# Design review of a minibinder against a DUF1828 protein

The site on this DUF1828 domain-containing protein from Lactobacillales poses a problem of mixed chemistry. Its strands and loops set lysines, arginines and asparagines among aliphatic and aromatic side chains, so a binder has to cover nonpolar surface without stranding the polar groups beside it.

Target sequence: MELFLTDEEANRLIKMFKQALEKYNIQLKEIDKGEILLHGFGDVENEEFRLIYKISPENKVINLIECKYNYCLFRININNNFHKNADGTRIQGNRINIFSEEESFLKGDGKTYMKAFPLPFENAIRNTSDFFELFEDVVNFANIIKNDDLIISIQGSLL

Starting binder, 63 residues: MELSARARAILERAESGEDGRSPYDLFRELSREDLEALHDYFFNGGDDYPPPSFLTAVEQLRR

The two are predicted to dock like this:
């Protein structure tokens, strides 16, 4: 698979500061989905992102997508499934998939470009049992600025 | 949120690339309901994100 991003570019995009493009007041629910439009700022202009999440009892997914090529930079899965990496390791259960040139090369299947790692991940993504806390970890991991334009809370009861 | 048999077949054709048709032309054959299901599938279906061109095609058709 020919990749239009490098690992260095993907990591830069993950870590650059991002700000909501619009005003969001998100109340997370036990069954939910949503999308937050973001723009990066600093040295690089006009870079846009989508943070897309879906919540169900059996499966919770958070994706960060860059909008120039529509690569997923990382995807978090909270479920009972597994992923087998090209090196033969099997990542069972809660995991984060991250853009990887090496994984794309080693798989050689024309479609794979992310490698899976178990959660908790690098002291950055530590919360897997509480989706609100997981969501906050992801926001911090991707350097998404929380200000008056991005308010995230729990709807009345997620119990 | 399973894909319909029709949507799954169209996705498999796009993945194979054997008939030379673009993801846009293939996904255009889907009903609105199947197109929305395919979009949801990309964000909830499995570990791997589909090729970026697939999302591009689906987003263009959803407009």
């Amino acid at each position: 698979m020919e990749l239009f991003l490098t690992d260095e570019e993907a990591n830069r995009l993950i870590k650059m500061f991002k700000q909501a493009l619009e005003k969001y007041n998100i109340q997370l629910k036990e069954i939910d989905k949503g999308e937050i439009l973001l723009h990066g700022f600093g040295d690089v202009e006009n870079e846009e992102f989508r943070l897309i999440y879906k919540i169900s009892p059996e499966n919770k997914v958070i994706n960060l997508i860059e909008c120039k090529y529509n690569y997923c930079l990382f995807r978090i899965n909270i479920n009972n499934n597994f992923h087998k990496n090209a090196d033969g390791t099997r990542i069972q259960g809660n995991r984060i998939n991250i853009f990887s040139e090496e994984e794309s090369f080693l798989k050689g299947d024309g479609k794979t470009y992310m490698k899976a790692f178990p959660l908790p991940f690098e002291n950055a993504i530590r919360n897997t049992s509480d989706f609100f806390e997981l969501f906050e970890d992801v926001v911090n991991f991707a350097n998404i600025i929380k200000n008056d334009d991005l308010i995230i809370s729990i709807q009345g009861s997620l119990l | 949120m399973e894909l319909s048999a029709r949507a799954r077949a169209i996705l498999e054709r796009a993945e194979s690339g054997e008939d030379g048709r673009s993801p846009y032309d293939l996904f255009r054959e889907l009903s609105r309901e199947d197109l929305e299901a395919l979009h949801d599938y990309f964000f909830n279906g499995g570990d791997d994100y589909p090729p970026p061109s697939f999302l591009t095609a689906v987003e263009q058709l959803r407009r």

The starting binder meets the site with helix 3, helix 4 and the loop between them. All structures and binding effects here come from structure prediction, so they are plausible estimates rather than measurements. Each mutant is built on, and compared with, the incumbent, the best design so far.

1. N44F is predicted to bind more tightly. The asparagine in helix 3 lies against target K54 and hydrogen bonds to target N59. Phenylalanine gives up that bonding but spreads across target K33, I52, Y53, K54 and V61, while the backbone of binder F43 gains hydrogen bonds to target N63 and R75. The ring probably suits this patch of nonpolar side chains and lysine stems. This mutant becomes the incumbent.

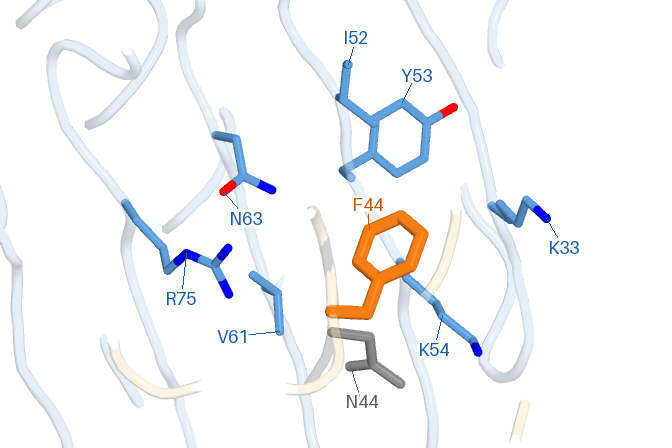
N44F, with the old side chain gray, the new one orange, and target residues including K33, I52, K54 and V61 blue. The close-ups each come from a single predicted structure, whose polar contacts are dashed; a bond that most other predictions lack is treated as absent in the text.

2. P50A is favored by the calculation and is carried forward. This loop position only grazes the target, at Y113 as proline and at K111 and Y113 as alanine. Binder D47 gains hydrogen bonds to target N77 and N97, although binder P52 loses contact with target N70. Removing the proline ring may let the loop settle differently.

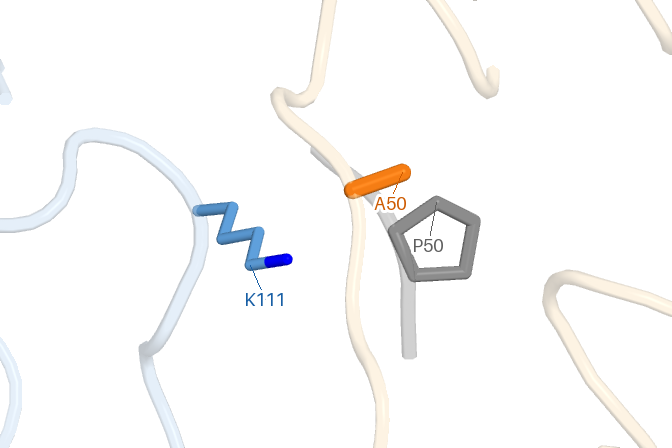
P50A beside target K111.

3. M1R is predicted to make no real difference, and the incumbent stays. The binder's first residue rests on target K54 as methionine and finds no lasting partner as arginine, so that contact appears dispensable.

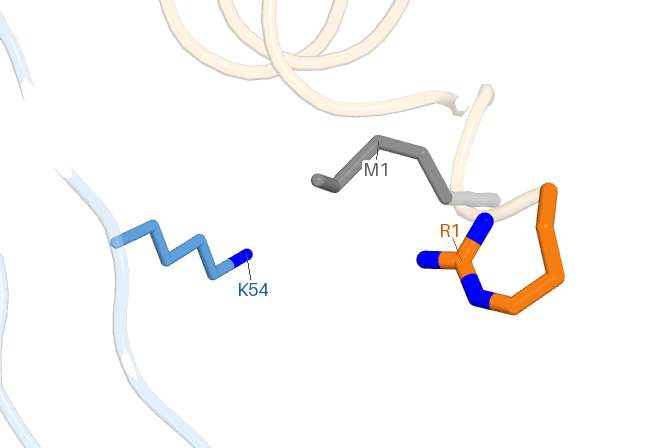
M1R with target K54.

4. E59Y is expected to be a weaker binder and is set aside. The glutamate in helix 4 forms a salt bridge with target R50 and touches target N70, whereas tyrosine only leans on R50. Binder H39 and D47 also lose hydrogen bonds to the target. Aromatic contact seems a poor substitute for the charge pair.

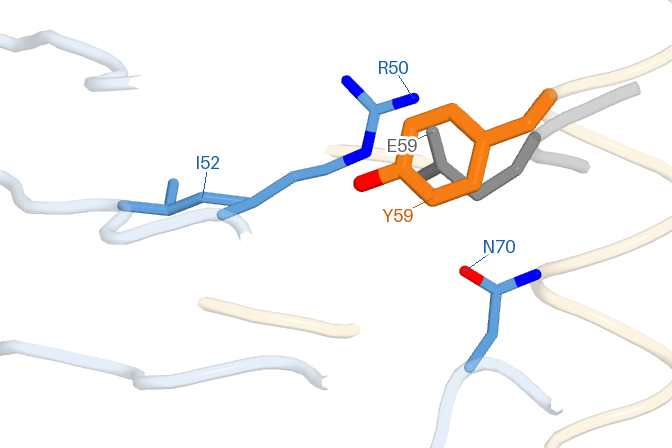
E59Y with target R50, I52 and N70.

5. A50Y is strongly disfavored by the calculation, so alanine stays. Tyrosine, like alanine, merely brushes target K111 and Y113. Binder E15 gains a salt bridge to target K111, but binder F43 loses its packing on target N63, and binder G46 and D47 lose hydrogen bonds to target R75 and N77, respectively. The added bulk may displace the loop.

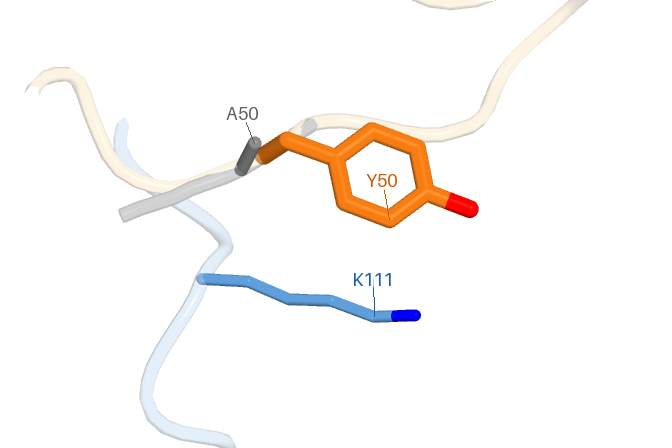
A50Y beside target K111.

6. F43L+Y49P is predicted to bind more tightly and becomes the incumbent. In helix 3, leucine keeps the contact with target I52 and the backbone hydrogen bonds to target N63 and R75, but sheds the ring's packing on N63 and I65. In the loop, tyrosine lies against target H83, T112, Y113 and M114 and bonds to N97, while proline sits against target C72, R75, Y113 and M114. Binder E15 and D40 gain salt bridges to target K111 and K54, and binder D48 bonds to target H83, though binder H39 and D47 lose hydrogen bonds. Neither mutation can be credited alone.

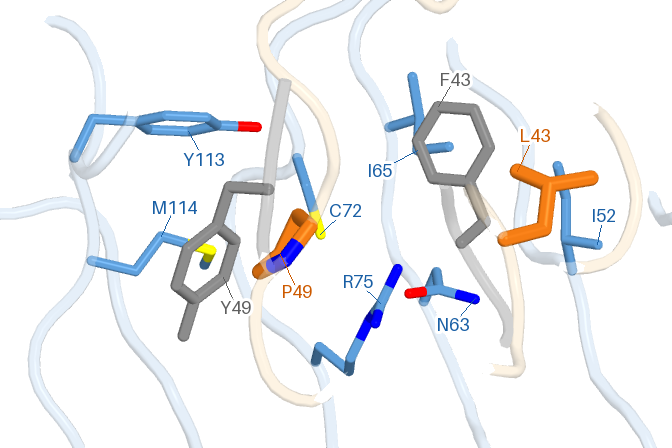
F43L+Y49P with target I52, N63, I65, C72, R75, Y113 and M114.

7. F42W is predicted to be very harmful and is dropped. Either residue at this helix 3 position bonds to target R75 through its backbone. Elsewhere, binder D40 loses its salt bridge to target K54, binder D48 and E59 lose hydrogen bonds, and binder R62 approaches the like charge of target R50. The larger ring may shift how the binder sits.

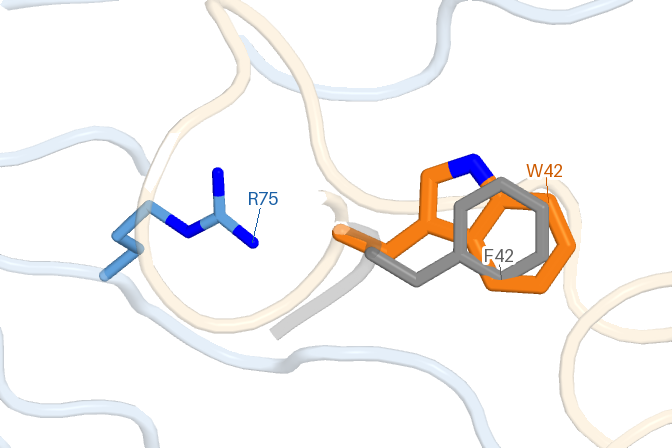
F42W with target R75.

8. F44D is expected to be a much weaker binder, and phenylalanine is retained. Aspartate forms a salt bridge with target K54 but abandons target K33, I52, Y53 and V61, while binder D40 loses its own bridge to that lysine. In effect the charge pair only changes hands, which probably cannot repay the lost nonpolar contact.

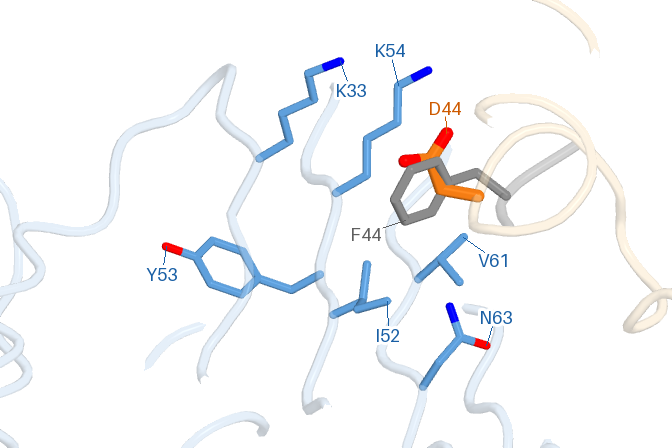
F44D with target K33, I52, Y53, K54, V61 and N63.

9. P52V is predicted to bind more weakly and is not kept. Valine touches the same target residues as proline, N70, Y71 and Y113, so the local contacts do not explain the result. Binder E15 loses its salt bridge, and binder L55 and E59 lose contacts with target N70. Proline may help set the beginning of helix 4.

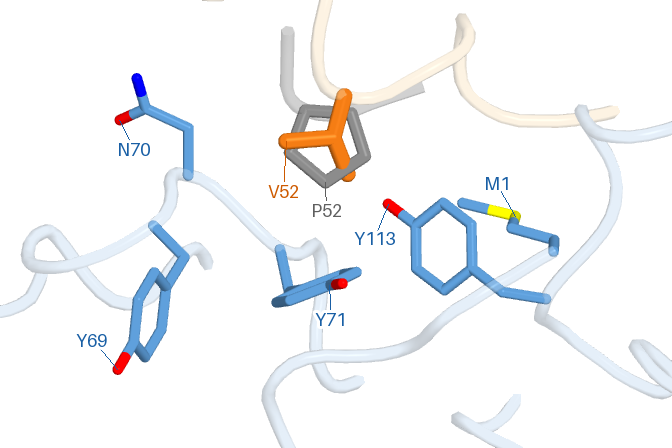
P52V with target M1, Y69, N70, Y71 and Y113.

10. F44N+P49M is disfavored by the calculation, leaving the incumbent in place. Methionine keeps proline's contacts with target C72, R75, Y113 and M114. Asparagine withdraws from the broad patch under the ring to touch target K54 and make a backbone hydrogen bond to target N59. Mutant 1 makes this reversion the likelier cause, although P49M is not tested alone.

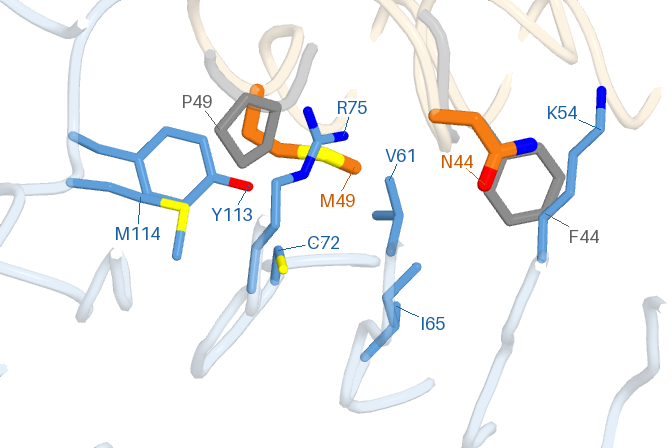
F44N+P49M with target residues including K54, V61, C72, R75 and Y113.

11. L43A is predicted to bind far more weakly and is discarded. The backbone hydrogen bonds to target N63 and R75 survive, but alanine does not reach target I52, and binder E15, D40 and D48 lose polar contacts. A larger nonpolar side chain seems necessary to seat helix 3.

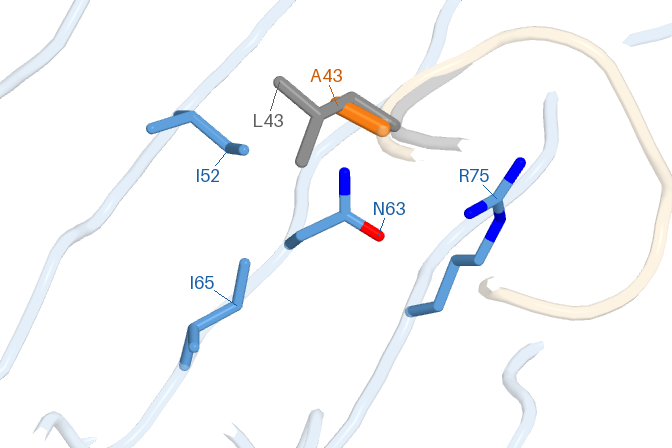
L43A with target I52, N63, I65 and R75.

12. P51R is predicted to be harmless but offers no advantage, so the incumbent stands. Arginine preserves this loop residue's contact with target K111 and adds a hydrogen bond to the backbone of target G110. That bond may be offset by greater flexibility or by the nearby positive charge.

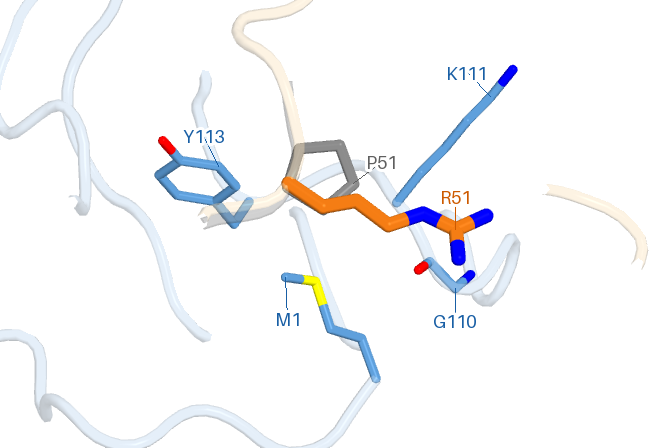
P51R with target M1, G110, K111 and Y113.

13. P52L is expected to weaken binding greatly, and proline stays. Leucine still meets target N70 and Y71 but trades target Y113 for target M1. Binder P49 and L55 lose contact with target C72 and N70, respectively, and binder E15 loses its salt bridge, while binder D47 gains contacts. As with valine, losing proline's backbone constraint may matter, here compounded by size.

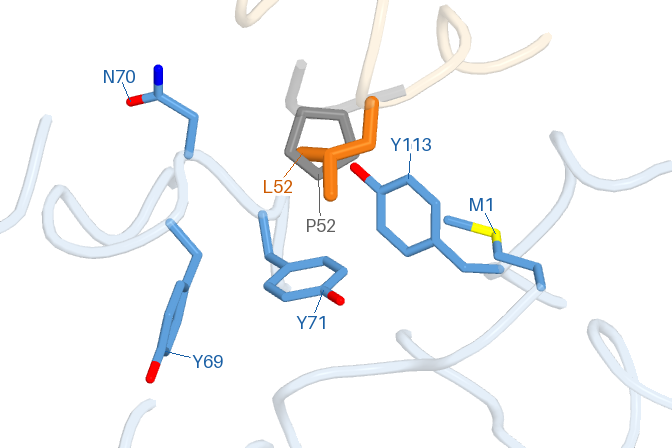
P52L with target M1, Y69, N70, Y71 and Y113.

14. D48W leaves predicted binding about the same and is not adopted. The loop aspartate's hydrogen bond to target H83 disappears, and tryptophan only skims target R75. That bond appears to contribute little.

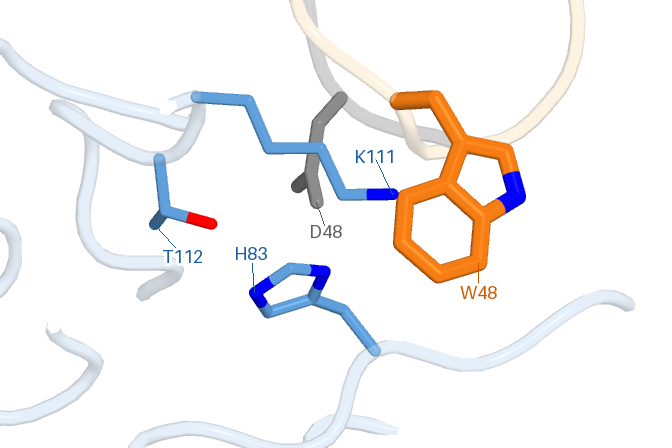
D48W with target H83, K111 and T112.

15. D48R+L55E is heavily disfavored by the calculation, and neither mutation is kept. Arginine loses the bond to target H83 and makes only glancing contact with target R75, D109 and T112. In helix 4, glutamate retains leucine's contact with target N70 and adds a salt bridge to target R50, while binder E59 loses its hydrogen bond to N70. Positive charge near target R75 or competition with binder E59 could be responsible, but the pair does not separate them.

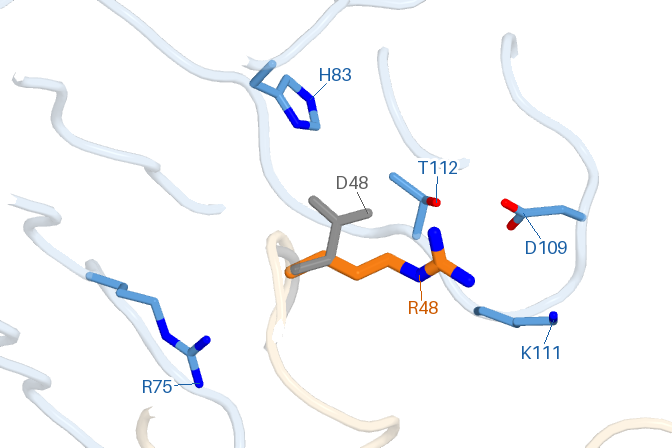
D48R with target R75, H83, D109, K111 and T112.

16. E15D+F44G is expected to be a far weaker binder, and the incumbent holds. In the incumbent, E15 in helix 1 pairs with target K111, and F44 covers the patch around target I52 and V61. The mutant cannot be placed reliably on the target, so its contacts are unknown. Loss of the ring fits the other results at position 44, but shortening the acid may also contribute.

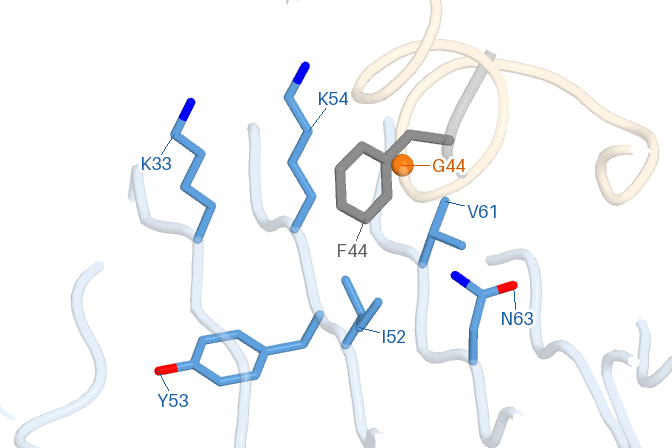
F44G with target K33, I52, Y53, K54, V61 and N63.

The best design overall is mutant 6, which carries F43L+N44F+Y49P+P50A. It is predicted to bind far more tightly than the start, with a confidently modelled interface.

Final sequence: MELSARARAILERAESGEDGRSPYDLFRELSREDLEALHDYFLFGGDDPAPPSFLTAVEQLRR

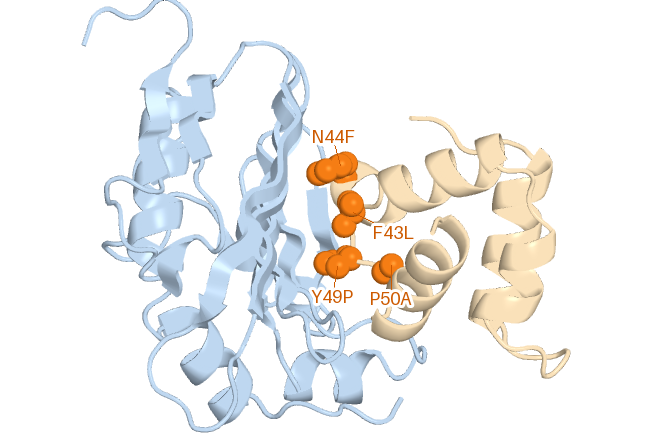
The final complex, with the target pale blue, the binder pale orange and the side chains that differ from the start as orange spheres.

The predictions favor a nonpolar anchor on helix 3: phenylalanine at binder position 44, covering target K33, I52, Y53, K54 and V61, and a substantial side chain such as leucine at 43, reaching target I52. Around it, the backbone of binder residues 42, 43 and 46 hydrogen bonds to target R75. In the binder's loop and helix 4, they favor a small alanine at 50 and proline at 52, while proline at 49 is supported only in combination. Binder acids E15, D40, D47 and E59 match the target's positive charges, with the most direct evidence for E59 against target R50.

Binder positions 1, 48 and 51 tolerate the single mutations tried, without predicted gain. The calculations argue against small or polar residues at 44, alanine at 43, bulkier rings at 42 or 50, branched aliphatic residues at 52, and exchanging the acid at 59 for tyrosine. They also give no reason to pursue a new salt bridge at the expense of the nonpolar anchor.